# Fitting a helical minibinder to a bacterial glutaredoxin domain

The site on this bacterial glutaredoxin domain-containing protein poses a mixed chemical problem. Aromatic and aliphatic side chains lie close to arginines, lysines and loops with open backbone groups, so a binder has to cover greasy surface without leaving polar atoms buried and unpaired.

Target sequence: MPMDEYLETVEGEKDDHDLRLFALSTCAWCRKARNFLDENKLHYRYVYVDLLEGESQKKVFEEVSKYNPRRTFPTLVVDGGEVIAGFNEDKYREALL

Starting binder, 92 residues: SKEERHLAELLRIFRRLVRAFKRLQKLGKKRVKKSKDKKLVKKIVKEMNKLTKEFNAKVKKFRNSTDLDVMSDIIANMEFLALEMKIEVKQL

Co-folded model of the target and the binder:
Amino acid sequence: MPMDEYLETVEGEKDDHDLRLFALSTCAWCRKARNFLDENKLHYRYVYVDLLEGESQKKVFEEVSKYNPRRTFPTLVVDGGEVIAGFNEDKYREALL
Amino acid sequence: SKEERHLAELLRIFRRLVRAFKRLQKLGKKRVKKSKDKKLVKKIVKEMNKLTKEFNAKVKKFRNSTDLDVMSDIIANMEFLALEMKIEVKQL
Repeated sequence: MPMDEYLETVEGEKDDHDLRLFALSTCAWCRKARNFLDENKLHYRYVYVDLLEGESQKKVFEEVSKYNPRRTFPTLVVDGGEVIAGFNEDKYREALL
Repeated sequence: SKEERHLAELLRIFRRLVRAFKRLQKLGKKRVKKSKDKKLVKKIVKEMNKLTKEFNAKVKKFRNSTDLDVMSDIIANMEFLALEMKIEVKQL
């Protein structure tokens, strides 16, 4: 995926899923999503789209918009297919644990 | 209660987003005034106006909602719209 070059890896013991989190550094819900992933020792990759600059930011933002037609942050992409829009602990738990 | 704390947090975030979006509108108008690139201005103003309509519709929906899950979903979308507005204004 072209966006993979912007993702940072967070190592975790539970690597059953390919998790890509698209987030904003200033967004409380995005931090709660990361806290959930970290606390449950999940392996994931993420990017703070607001911290990218120029064309990289625009490109990534446009790609996230294609994955998530509901147009929300955070956006979690699971195994290259399922998208969880926003943060909901019960939905994260059901999908990932 | 958890519900009361959750509502308070949603209201705090909502108010911050409304103020942030208004600041972006003001910055965008200021940069439009200073810009000499007529084609860019026309394109960006069109996008800014579209985003403003969408954002205002979410503000109205949030204020009319009593369902915390619906309100949370609206906030998540408002975050998206605010970043989109920021990206547009930055091009000026």

All structures here are computed, and each effect on binding is a prediction drawn from the modelled interface, not a measurement.

At the start, binder helix 3 runs across target F61, F73 and the loop carrying R70 and R71. Helix 1 lies against target W29, and helix 2 reaches target R71. Each mutant is made from the current lead, initially the starting design, and compared with it.

## Around target C27 and W29

Introducing E79R is predicted to lower binding to the target. Binder E79, on helix 3, rests against target C27, and with arginine there the complex has no reliable pose. The mutation both lengthens the side chain and reverses its charge, either of which could be awkward on a surface already bordered by basic residues.

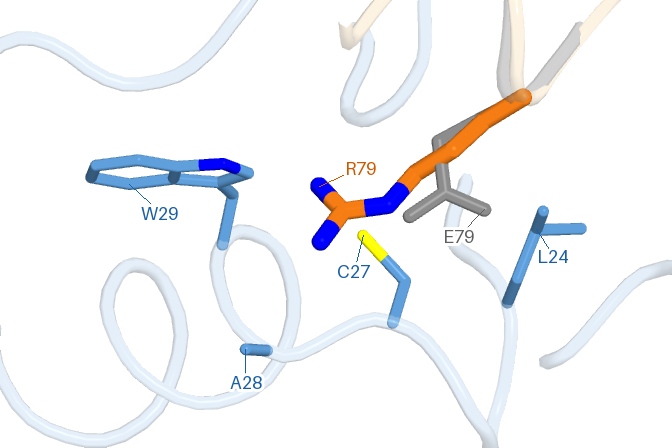
E79R overlaid on the earlier pose near target L24, C27, A28 and W29, with the old side chain gray, the new one orange and target residues blue. Each close-up shows one of several predicted models, with close polar atoms joined by dashes; the text follows the consensus of the predictions, so the two can differ.

The computed call for H6S is that binding goes down. Binder H6, on helix 1, only grazes target W29, yet the serine mutant cannot be placed on the target with confidence. So marginal a contact does not readily explain the loss.

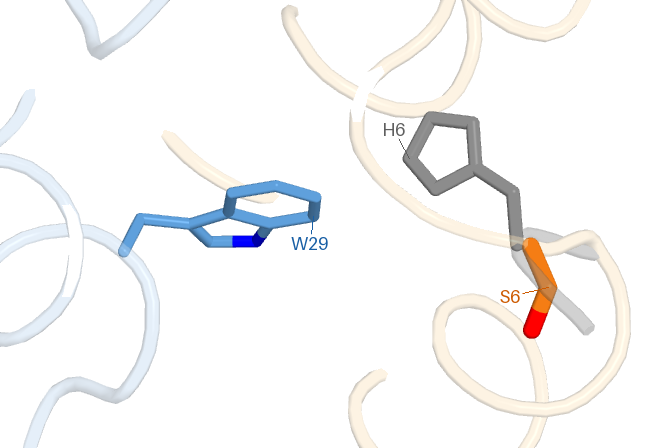
H6S superimposed on the earlier pose, beside target W29.

## Along helix 3 and across to helix 2

F80L is a predicted loss for binding. Binder F80 sits in the middle of the helix 3 face, nestled among target F61, S65, R71, T72 and F73. Leucine keeps the hydrophobic character but gives no dependable pose, which suggests that this hollow needs the size and flat face of a ring.

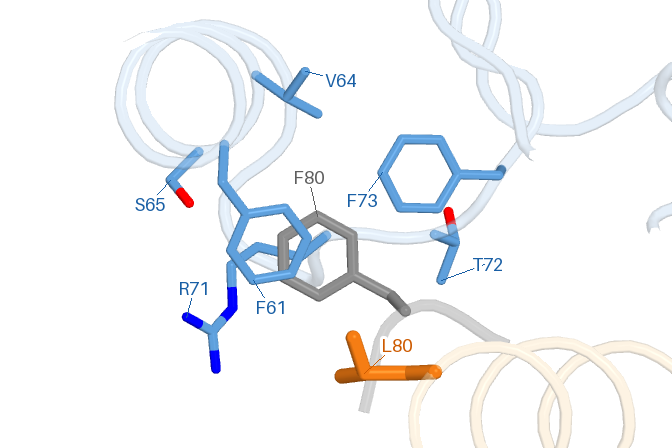
F80L among target F61, V64, S65, R71, T72 and F73.

With S72A in place, the target is expected to be engaged about as well as by the current lead. Binder S72 just brushes target W29, and the alanine mutant's placement is uncertain. The serine hydroxyl seems to contribute little, and the mutation is not kept.

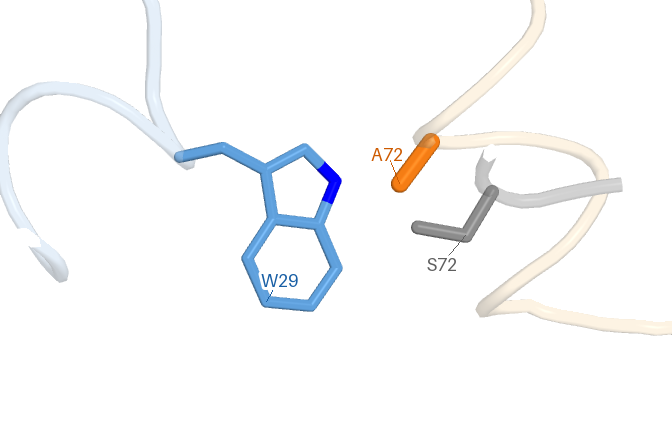
S72A next to target W29.

For the I87F mutant, the modelled interface binds worse. Binder I87, toward the end of helix 3, leans on target Q57 and F61. One might picture a phenylalanine stacking with that target ring, but no convincing pose emerges. The space may simply fit isoleucine's shape better.

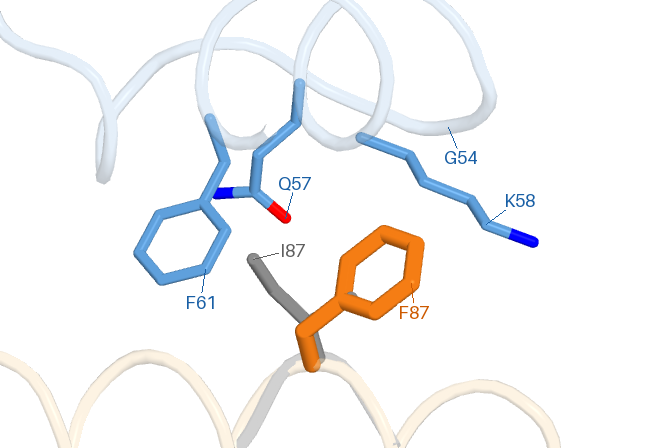
I87F laid onto the earlier pose, with target G54, Q57, K58 and F61.

E54Y makes the binder, by prediction, bind the target worse. Binder E54 reaches from helix 2 to form a salt bridge with target R71. Tyrosine removes the charge and leaves the pose unresolved, so a ring appears to be a poor substitute for the carboxylate.

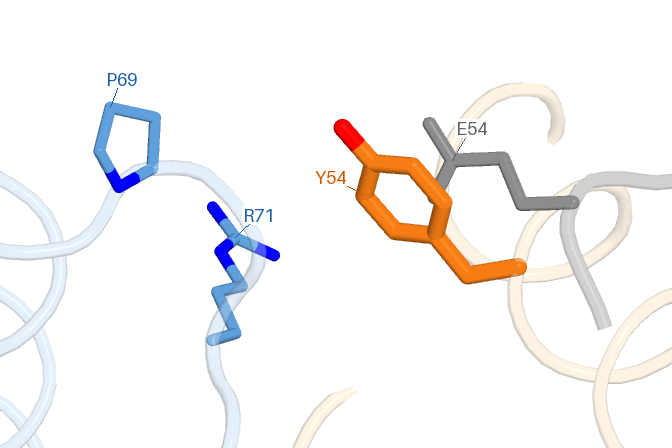
E54Y near target P69 and R71.

Introducing S72Q should, by the calculation, raise binding. Where serine hardly reaches target W29, glutamine lies against the indole and hydrogen bonds to the backbone of target F87. Since alanine makes no difference here, the likely benefit is length combined with a polar tip. S72Q is carried forward in the current lead.

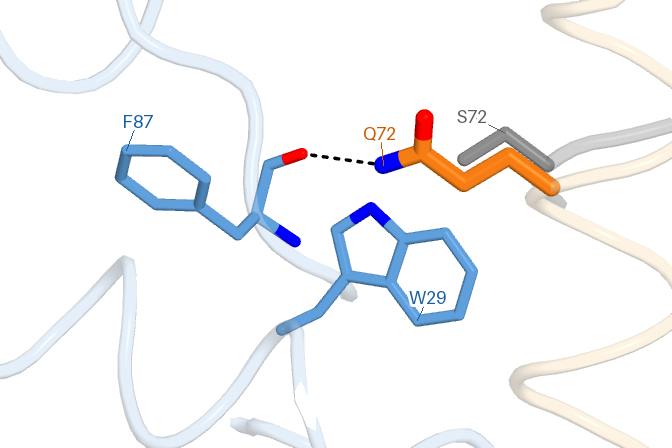
S72Q with target W29 and F87.

## The central face of helix 3 and its helix 1 neighbours

For E79N, the call is that predicted binding falls sharply. In the current lead, binder E79 lies against target L24, whereas the shorter, neutral asparagine yields no trustworthy pose. Taken with the arginine result, this suggests that polarity alone is insufficient, and that glutamate's charge, its reach or both matter.

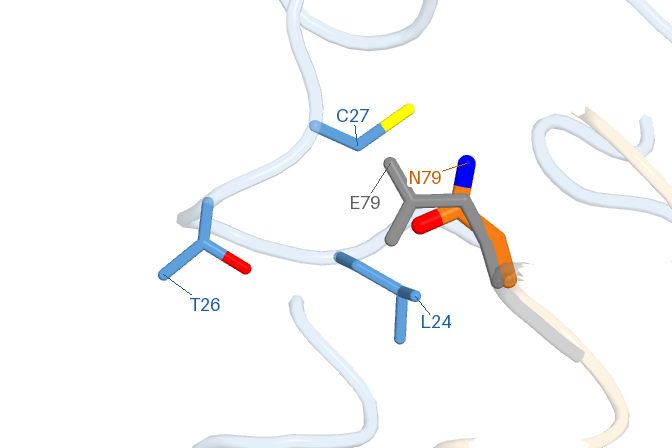
E79N beside target L24, T26 and C27.

R16Y+I87S is a large loss for computed binding. Binder R16, on helix 1, hydrogen bonds to the backbone of target T26, while binder I87 covers target Q57 and F61. The mutant, which has no well-defined pose, gives up both a flexible hydrogen bond donor and a hydrophobic contact. The damage cannot be assigned to either mutation alone.

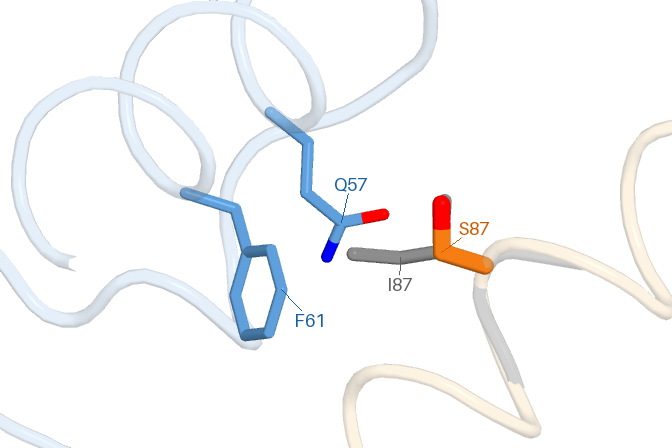
I87S overlaid on the earlier pose, near target Q57 and F61.

With E84Q in place, the target is modelled as engaged about as well as by the current lead. Binder E84 contacts target F61 and pairs with target R71. Glutamine keeps the F61 contact and trades the salt bridge for a hydrogen bond to target Q57, which may compensate. The binder also sits differently, however, so this is not a clean test of the salt bridge. The current lead retains E84.

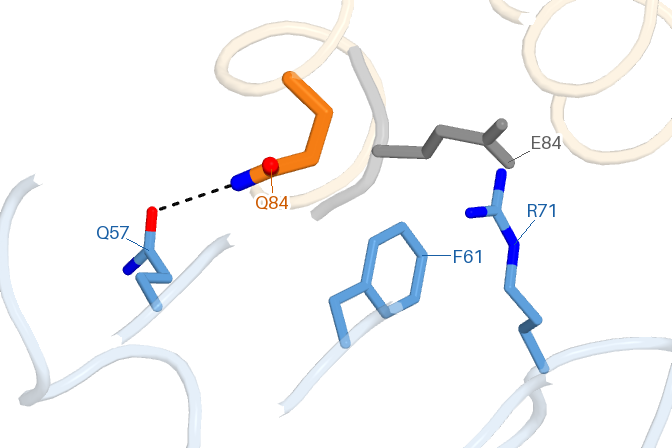
E84Q with target Q57, F61 and R71.

For the A76I mutant, the interface is predicted to bind far worse. Binder A76 sits directly against target T72, and with isoleucine no reliable arrangement is found. The helix probably approaches the target loop too closely here to accept a bulky, branched side chain.

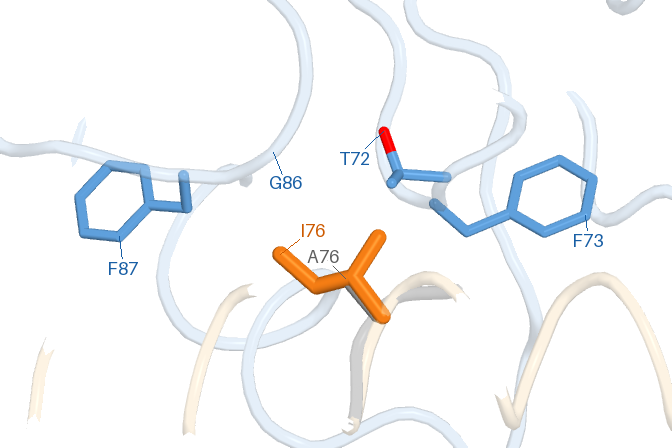
A76I superimposed on the earlier pose, among target T72, F73, G86 and F87.

L10M+F80I makes the binder a much poorer partner in the prediction. Binder L10 touches target W29, and binder F80 fills the hollow by target F61 and F73; the double mutant cannot be confidently positioned. Losing the ring would fit the F80L result, although a contribution from methionine cannot be excluded.

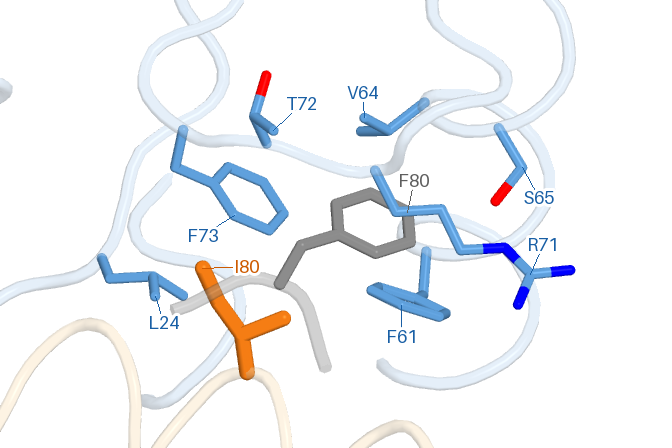
F80I surrounded by target L24, F61, V64, S65, R71, T72 and F73.

Introducing N77T is expected to lower binding greatly. Binder N77 hydrogen bonds to the backbone of target R71, and the threonine mutant has no secure pose. A backbone partner has little freedom to adjust, so threonine's hydroxyl may fall short of it. Its branching at the beta carbon could also sit badly in the helix.

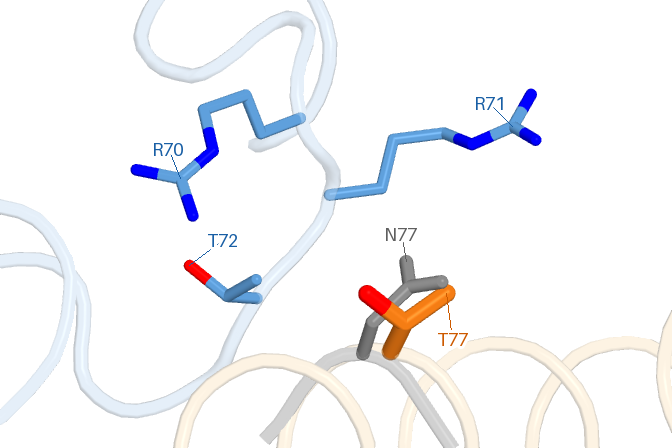
N77T beside target R70, R71 and T72.

## The flanks of helix 3 and the target F61 patch

The call for I75V+K90D is that computed binding goes up. Binder I75 by now only skims target W29, and valine makes no consistent contact. Binder position 90 stays at the fringe of target Q57 as either lysine or aspartate. Elsewhere, binder K86 gains a hydrogen bond to target Q57, while binder H6 leaves target W29, binder D73 loses its salt bridge to target R70, and binder L83 moves off target D50.

Aspartate might help orient binder K86, one helical turn away, but the contacts give no clear explanation and neither mutation is tested alone. Both pass into the current lead.

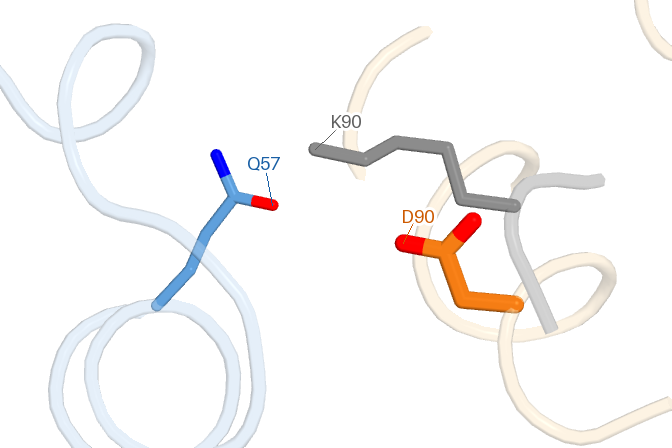
K90D near target Q57.

L83V is a loss for predicted binding. Binder L83 spans target V49, Q57, F61 and F73. Valine keeps target F61 and picks up target L24 but gives up the rest, apparently being too short to cover this largely hydrophobic patch.

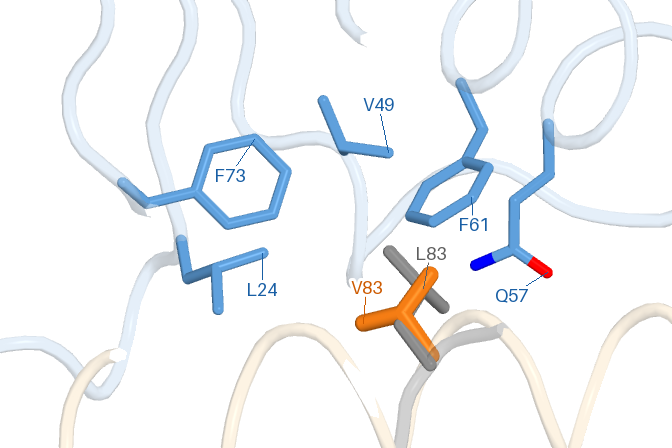
L83V among target L24, V49, Q57, F61 and F73.

With E54W+E84D in place, the target is predicted to be engaged far worse than by the current lead. Both binder glutamates form salt bridges with target R71, and E84 also lies against target F61. One acid is now replaced by a large ring and the other shortened, leaving the pose in doubt. Disrupted pairing with the arginine is a plausible cause, consistent with E54Y, though the two effects cannot be separated.

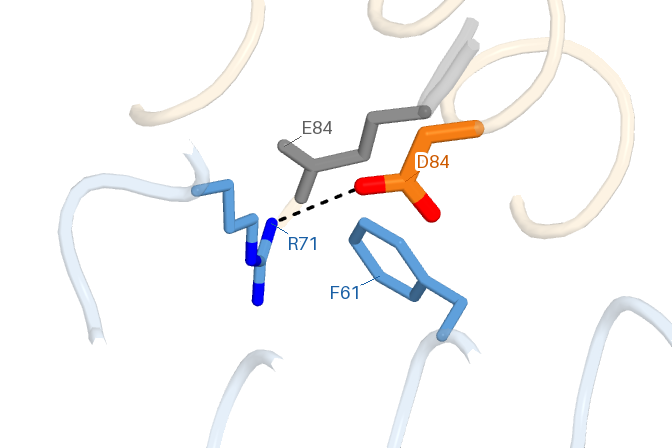
E84D with target F61 and R71.

## Helix 1 at target W29, and the surface of helix 2

For the I13E mutant, the modelled interface binds far better. Binder I13 touches target W29 in the starting design but has no persistent contact in the current lead. Glutamate settles against target A28 and W29, and its neighbours engage too: binder E9 meets target W29 and forms a salt bridge with target K32, while binder R16 hydrogen bonds to the backbone of target T26.

Target A28 and W29 lie at the start of a helix, where free backbone NH groups generally favor a nearby negative charge. That may help seat binder helix 1, although the modelled contacts of E13 itself show only packing. I13E joins the current lead.

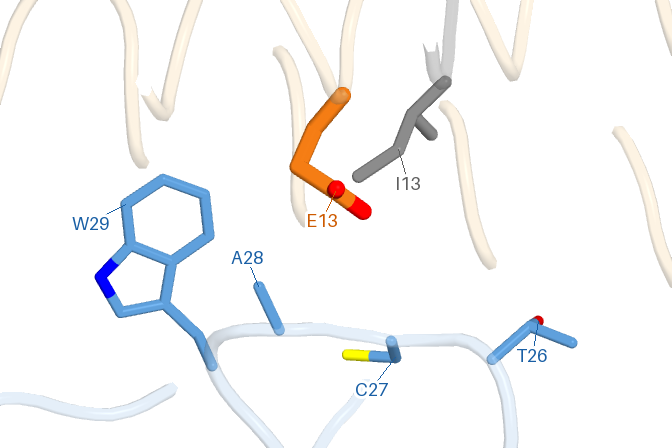
I13E beside target T26, C27, A28 and W29.

E13Y makes the binder, as computed, bind the target far worse. Locally the tyrosine looks comfortable, keeping contact with target A28 and W29, adding target C27, and hydrogen bonding to the backbone of target T26 and A28. But binder E9 comes off target W29, binder Q72 loses its bond to target F87, and the backbone hydrogen bond between binder A76 and target F73 disappears. The ring may gain its contacts at the expense of helix 3's fit, and it also removes the charge. E13 stays.

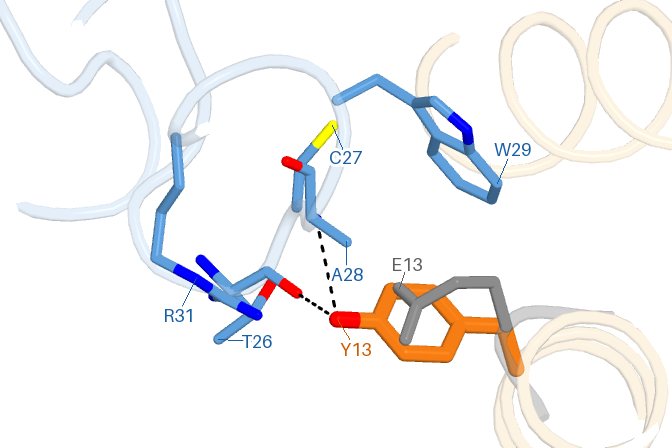
E13Y with target T26, C27, A28, W29 and R31.

Introducing K60A is predicted to leave binding essentially intact. Neither lysine nor alanine at this helix 2 position makes a sustained contact with the target, which presumably explains the indifference. The current lead keeps K60.

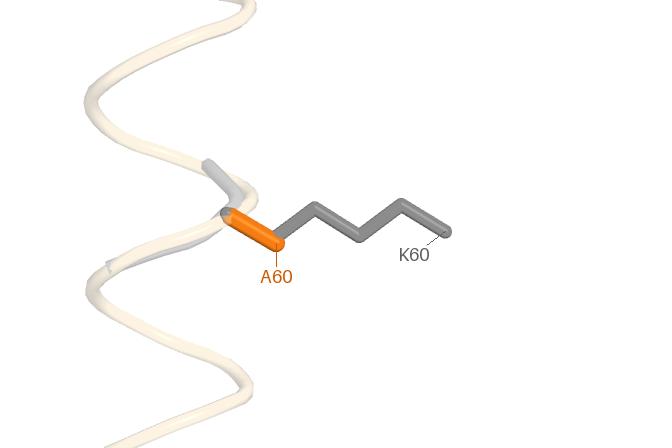
K60A, with no target residue close enough to be drawn.

## The whole interface

The best design of the series is I13E+S72Q+I75V+K90D. It ranks far above the start in predicted binding, and its interface is modelled with confidence. In this complex, binder V75 does touch target W29, and binder D73 pairs with target R70.

Final sequence: SKEERHLAELLREFRRLVRAFKRLQKLGKKRVKKSKDKKLVKKIVKEMNKLTKEFNAKVKKFRNSTDLDVMQDIVANMEFLALEMKIEVDQL

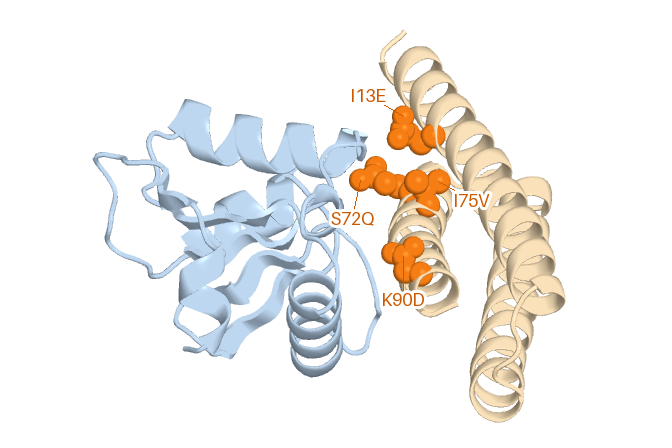
The final complex, with the target pale blue, the binder pale orange and side chains that differ from the start shown as orange spheres.

The predictions favor a closely fitted core on binder helix 3: an aromatic F80 between target F61 and F73, a leucine at 83 and an isoleucine at 87. Binder position 76 is best kept small, letting its backbone meet that of target F73. Around this core, they favor polar side chains that reach the target's backbone, with binder Q72 bonding to target F87, binder N77 to target R71 and, on less direct evidence, binder R16 to target T26.

Glutamate is preferred at binder position 13 against target A28 and W29, at 79 by target L24 and C27, and at 54 opposite target R71. Binder position 84 accepts glutamate or glutamine. Binder E9 and L10 help cover target W29, histidine does better than serine at binder position 6, and binder V75 and D90 are supported only as a pair.

The changes to avoid, according to these predictions, are aromatic rings at binder positions 13, 54 and 87, added bulk at 76, smaller side chains at 80 and 83, threonine at 77, and loss of the glutamate at 79. Extra contacts at one position seem worthwhile only when the rest of the interface stays seated.